Minibinder substitutions against bacterial ribonuclease VapC

Target sequence: MTLLLDTHVLIWALAAPHRLPEAVRARVADRREPLVVSAASAFEIATKNRLGRLPEATALVHSFDEQVTRLGADLIAIEARHAITAGLLDWPHRDPFDRMLAAQAMSEGFELVSADAAFARLSGLSVLWG

Starting binder sequence: DEELNEFGLTEEEFERLMDLMAAAENDPDKREEAFEYMEQLRNKRLEEQGYVSPRFLSLFFLFVIFFLFSS

Computed backbone of the complex, before any changes:
Amino acid sequence: MTLLLDTHVLIWALAAPHRLPEAVRARVADRREPLVVSAASAFEIATKNRLGRLPEATALVHSFDEQVTRLGADLIAIEARHAITAGLLDWPHRDPFDRMLAAQAMSEGFELVSADAAFARLSGLSVLWG
Amino acid sequence: DEELNEFGLTEEEFERLMDLMAAAENDPDKREEAFEYMEQLRNKRLEEQGYVSPRFLSLFFLFVIFFLFSS
């Protein structure tokens, strides 16, 4: 099962891995499980860091592709079908980055790695935490 | 010499797009301006390189969702 990291899990995996539960760290480190990161997370980190949010991501913004590769992950693009799904989700959660991550995971059959309980409300989404 | 980031944009282009995105959150005229600027960047890269990268196109789709759910 391919693992898609949400934005905060990506930051923690690179900068503060002790924040991840041991079971999550084991799955993320397992090379038999492909790991992906969305362009949505790259954009979220860049924009929030530029606005003075997410200061812990400053080094990551500067070397994003290198750090994603070092983690053993592939950075994936957003396609039109992901955006259509994100717009149509019957989900009151309005965060556009979270909607895009959910849409990509559902469309591609990925398991989303996230601590955010909001994702549990989506019946078509497989979520990994703890 | 201008270096391109992971989205295929120079630093100046990326910053201008980010400024337009931030302004567009509360201003519909700025939304139109942001999409017009993205079209200009798309045409520039197509002319210079003969294609548009998938990471650049990801920004277009993100802006659509961002503006649909911004309030």

The site on VapC is a largely nonpolar surface with charged edges. Helix 3 of the 71-residue binder lies along it, running from target L75 and I78 past A83 and M100 to R94 and P96. Binder helix 1 and the loop before it cover an adjoining target helix that carries F43, A46, T47 and R50.

All structures and binding outcomes here are computational estimates, and none has been measured. Each variant is made from and compared with the parent, meaning the best design so far, which at first is the starting binder.

1. L62Y is predicted to diminish binding sharply. In the parent, L62 of helix 3 sits in a hydrophobic pocket formed by target A40, F43, I78, F97 and M100. With tyrosine there, the binder cannot be placed reliably on the target. The pocket probably has no room for a rigid ring tipped with a hydroxyl.

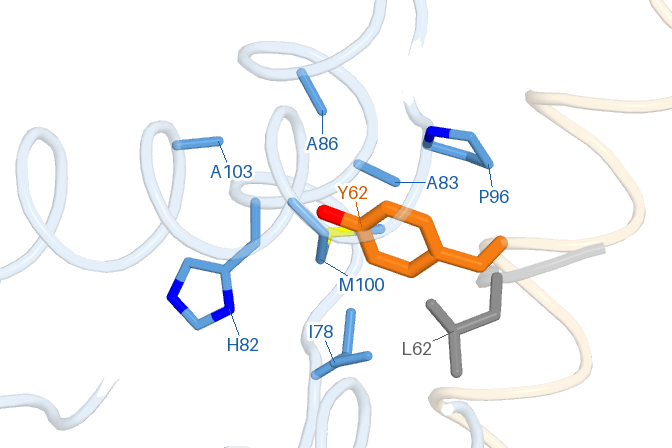
L62Y laid onto the parent's pose near target I78, P96 and M100, with the old side chain in gray, the new one in orange and target residues in blue. In every panel, a dashed line is a polar contact in that particular model; the text follows the consensus of the predictions, so the two can differ.

2. E15Q leaves predicted binding essentially unchanged. Binder E15, in helix 1, only grazes target R50, whereas glutamine forms a hydrogen bond to it. Trading a charge for a hydrogen bond at the same side-chain length appears to be an even exchange, and the parent keeps E15.

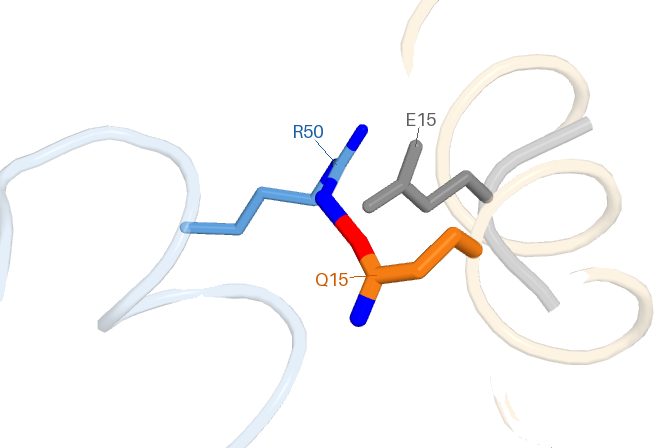
E15Q beside target R50.

3. L68F gives a large predicted loss. Binder L68, near the end of helix 3, makes only glancing contact with target G87 and R94, yet the variant has no dependable binding mode. Such light contacts do not explain the size of the loss, although a bulkier ring may be hard to fit so close to the target backbone.

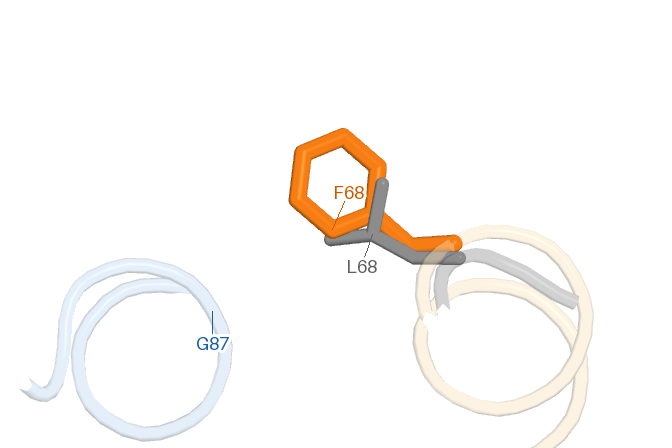
L68F next to target G87.

4. With I65H, predicted affinity decreases steeply. The parent's I65, in helix 3, rests against target A83, A86, P96 and M100, and the histidine variant yields no trustworthy model of the complex. This nonpolar patch offers little to satisfy the ring nitrogens of histidine, so burying them is probably costly.

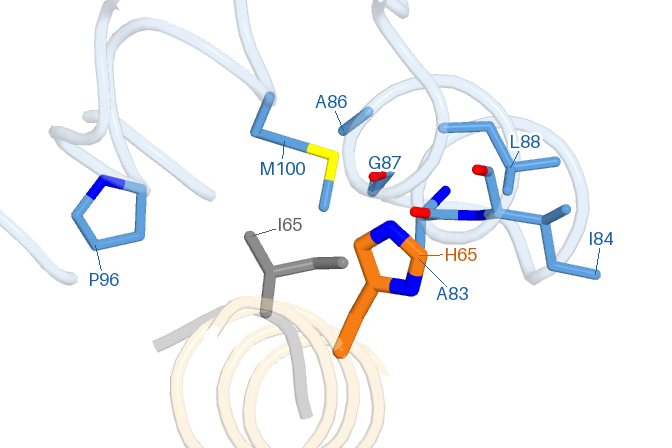
I65H among target A83, A86, P96 and M100.

5. F63Q is disfavored by the calculation. Binder F63, in helix 3, lies against target F43, and with glutamine the placement of the binder becomes uncertain. A polar amide is presumably a poor replacement for a ring in the hydrophobic cluster around that target phenylalanine.

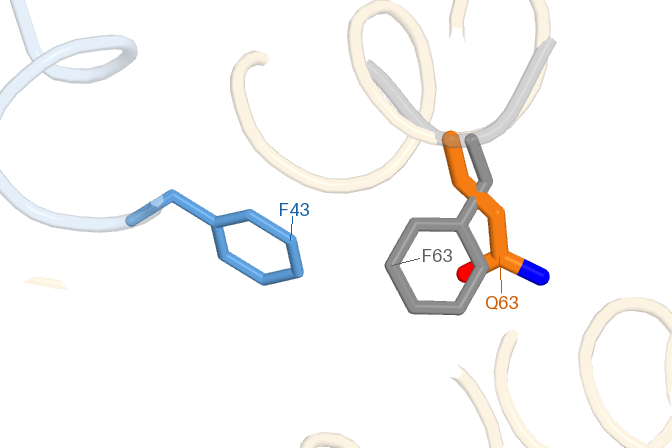
F63Q alongside target F43.

6. P54G greatly reduces predicted binding. Binder P54 lies early in helix 3 and just brushes target A77, and the glycine variant finds no convincing position on the target. That contact is too slight to account for the result. One possibility is that rigid proline helps set up the helix, while flexible glycine lets it fray.

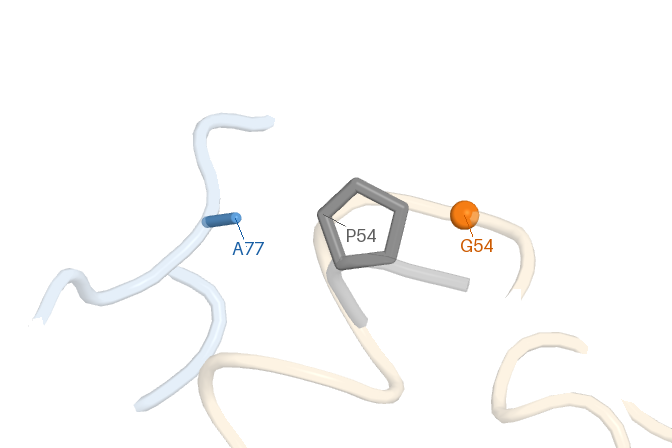
P54G overlaid on the parent's pose, with target A77.

7. L62S brings a severe predicted loss. Serine replaces the leucine that reaches in among target F43, I78, F97 and M100, and the complex is no longer modelled with confidence. A small polar group would leave this pocket mostly empty. Together with L62Y, this suggests that the pocket selects for both size and nonpolar character.

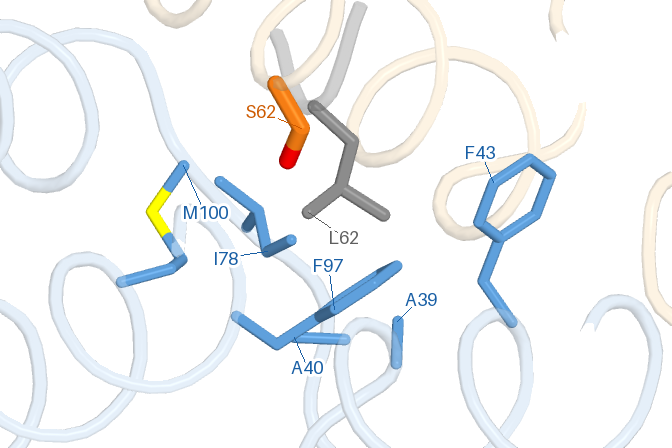
L62S overlaid on the parent's pose, surrounded by target A40, F43, I78, F97 and M100.

8. F61M is strongly disfavored by the calculation. In helix 3 of the parent, F61 spreads across target I78, E79, A80 and A83, but with methionine no reliable arrangement emerges. Methionine is also hydrophobic, so what it lacks is probably the broad, rigid face of a ring.

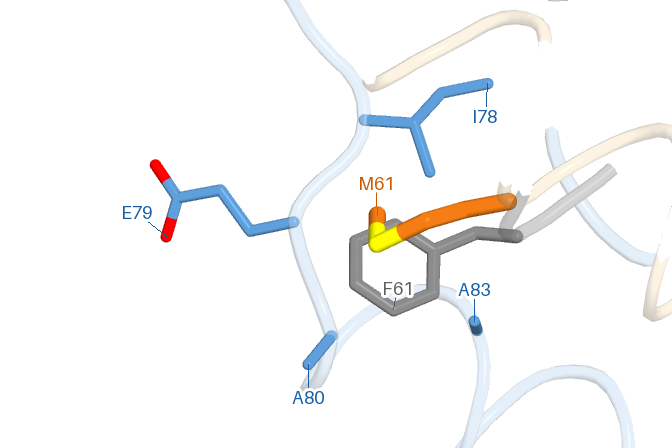
F61M against target I78, E79, A80 and A83.

9. For F69I, predicted affinity decreases greatly. Binder F69, at the far end of helix 3, contacts target G87, R94 and R99 and makes a backbone hydrogen bond to R94. The isoleucine variant cannot be positioned with any certainty. A flat ring can lie against glycine and arginine, which a shorter, branched side chain may be unable to match.

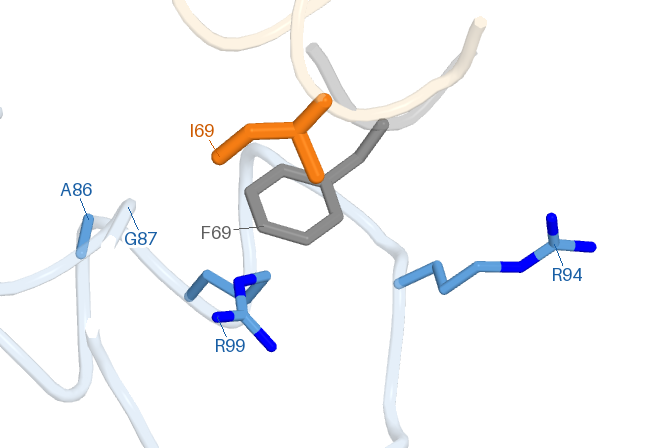
F69I near target G87, R94 and R99.

10. F69S is predicted to diminish binding severely. Serine removes the ring that meets target G87, R94 and R99, and the bound arrangement is again uncertain. Both serine and isoleucine retain the backbone groups for hydrogen bonding, so the two results point to the phenylalanine side chain as the important part.

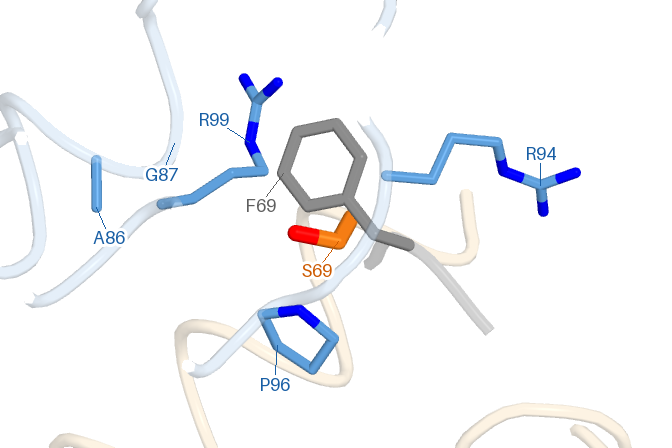
F69S with target G87, R94, P96 and R99.

11. R55F is predicted to boost binding. Binder R55, in helix 3, forms a salt bridge with target D65 and leans on L75. Phenylalanine gives up the salt bridge but lies along target L75, I76 and A77. Covering this nonpolar stretch appears to be worth more than the charge pair, and the variant becomes the parent.

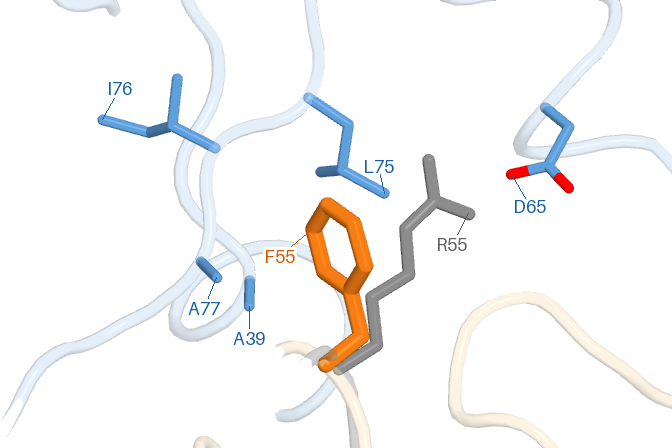
R55F near target D65, L75, I76 and A77.

12. With F61W, predicted affinity increases. Tryptophan meets the same target residues as phenylalanine, namely I78, E79, A80 and A83, so no new partner explains the gain. Its larger ring system may cover them more fully, which also fits the loss with methionine. This variant, carrying R55F+F61W, is the new parent.

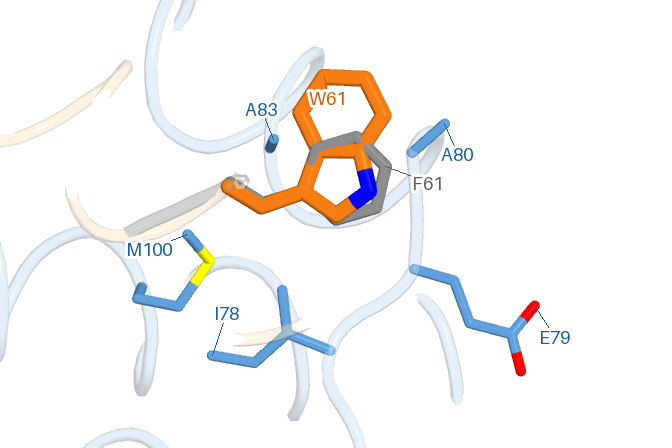
F61W against target I78, E79, A80 and A83.

13. E15D reduces predicted binding. In the current parent, E15 both rests against target R50 and forms a salt bridge with it. Aspartate keeps the salt bridge and adds a backbone hydrogen bond, but loses the packing. Binder M18, M21 and L62 also lose contact with target A46, T47 and F97, respectively. Since glutamine is tolerated in the earlier parent, reach may matter more here than charge.

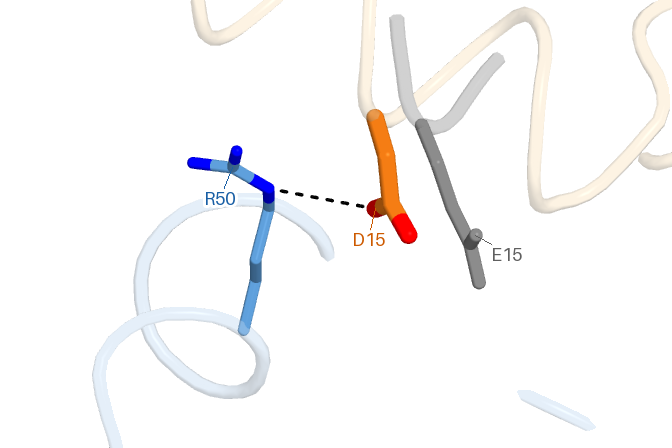
E15D beside target R50.

14. E6N makes no appreciable difference to predicted affinity. Binder E6, in the loop before helix 1, touches target F64 and L75 but sits near the like charge of D65. Asparagine hydrogen-bonds to D65 and keeps L75, while the F64 contact disappears, as does that between binder M21 and target T47. Relief of the repulsion may be offset by the lost packing, and E6 stays.

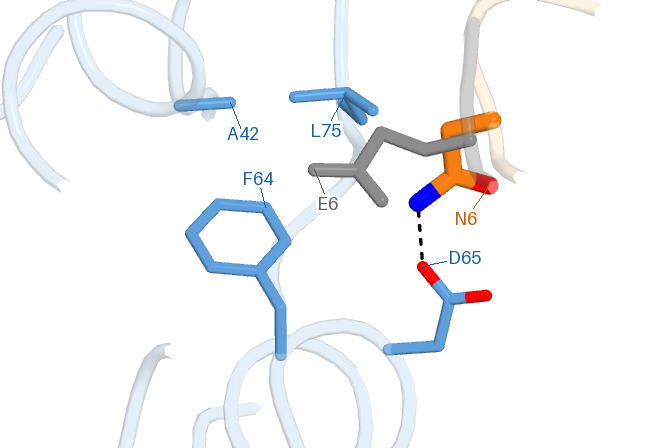
E6N near target F64, D65 and L75.

15. M18H results in a predicted loss. Binder M18, in helix 1, nestles among target F43, A46, T47 and R50. Histidine keeps all these partners and adds a hydrogen bond to T47, so the contacts alone do not explain the outcome. A flexible, nonpolar methionine may fit more snugly and cost less to remove from water.

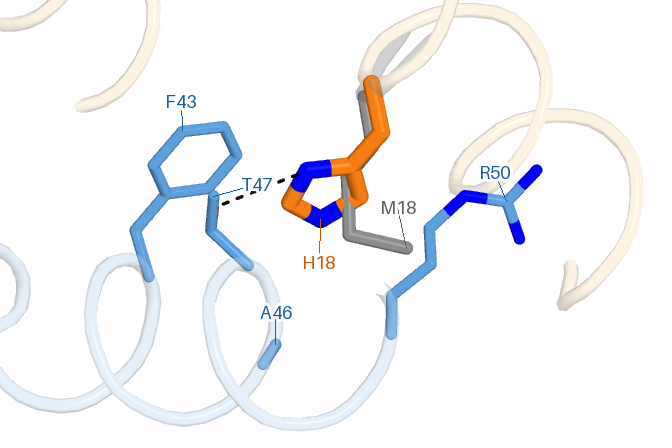
M18H among target F43, A46, T47 and R50.

16. After F14L, predicted binding is about the same. The parent's F14, in helix 1, contacts target F43 and A46, whereas leucine reaches only F43. A hydrophobic contact with F43 seems to be enough here, with or without a ring. The substitution is not carried forward.

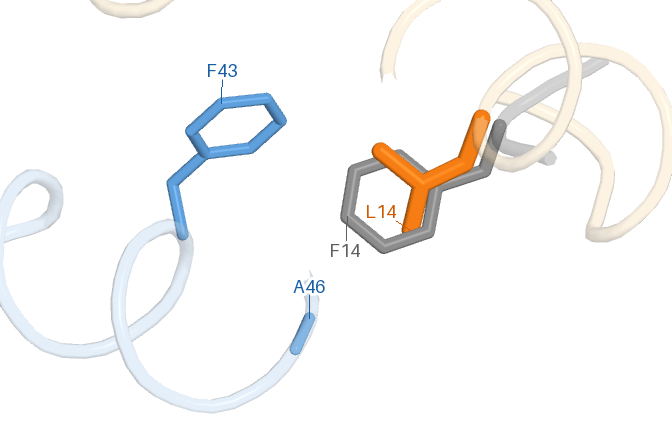
F14L next to target F43 and A46.

17. F55T causes a large decrease in predicted affinity. In this parent, F55 covers target A39, L75, I76 and A77, of which threonine retains only L75 and A77. Binder F14, E15 and M18 also lose their packing against target F43, R50 and A46, respectively. As R55F also suggests, the position seems to need a large nonpolar surface, which may help seat helix 1 as well.

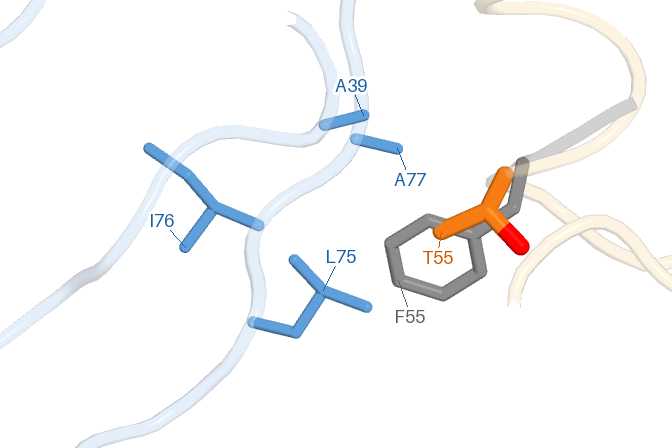
F55T with target A39, L75, I76 and A77.

18. F7W is predicted to diminish binding. Binder F7, in the loop before helix 1, sits against target A42 and F43, and tryptophan extends to A39 too. However, binder E6, E15 and L62 lose their packing against target L75, R50 and F97, respectively. The larger ring may gain its local contact by nudging the rest of the binder out of place.

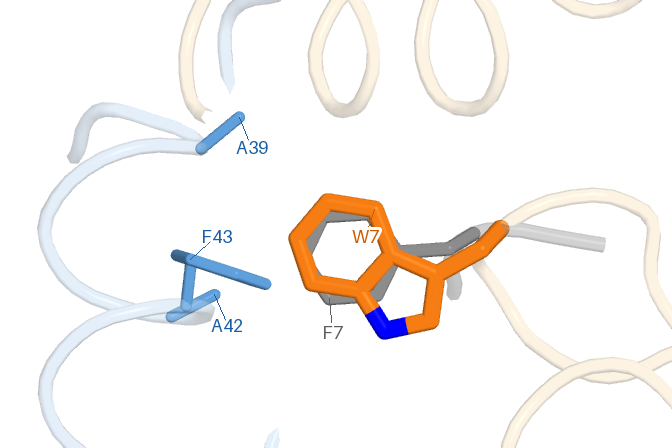
F7W beside target A39, A42 and F43.

The best design overall is R55F+F61W. Its predicted binding is greatly improved over the starting binder, and its interface is modelled with confidence.

Final binder sequence: DEELNEFGLTEEEFERLMDLMAAAENDPDKREEAFEYMEQLRNKRLEEQGYVSPFFLSLFWLFVIFFLFSS

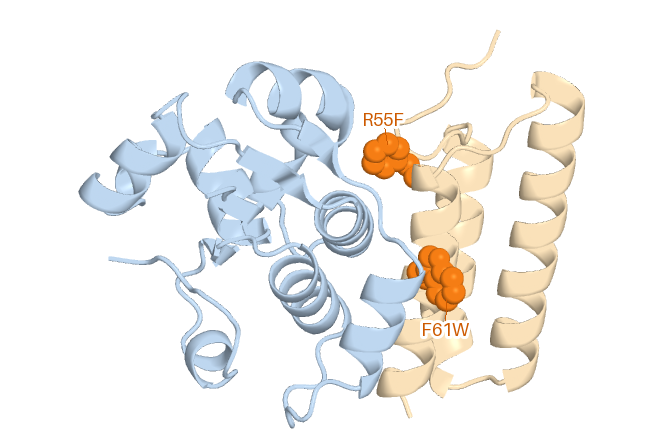
The whole final complex, with the target in pale blue, the binder in pale orange and the R55F+F61W side chains as orange spheres.

For this target, the predictions favor an interface carried by a closely fitted hydrophobic face on binder helix 3. They prefer phenylalanine at position 55 over target L75 to A77, and a broad aromatic at position 61, best of those tried being tryptophan, over target I78 to A83. They also favor leucine at 62 and isoleucine at 65 for the nonpolar surfaces around target M100, phenylalanine at 63 against target F43, and phenylalanine at 69 beside target G87, R94 and R99. Binder P54 and L68 are worth keeping despite their light contacts.

In and before helix 1, the calculation favors methionine at 18, phenylalanine at 7, and a side chain at 15 with the reach of glutamate or glutamine toward target R50. Binder position 14 tolerates leucine, and position 6 asparagine. The predictions argue against small or polar residues at the hydrophobic anchors, against removing the rings at 61 and 69, and against added bulk at 7, 62 and 68. None of the variants that add a hydrogen bond brings a predicted gain, whereas both gains come from aromatic side chains laid over largely nonpolar target surface.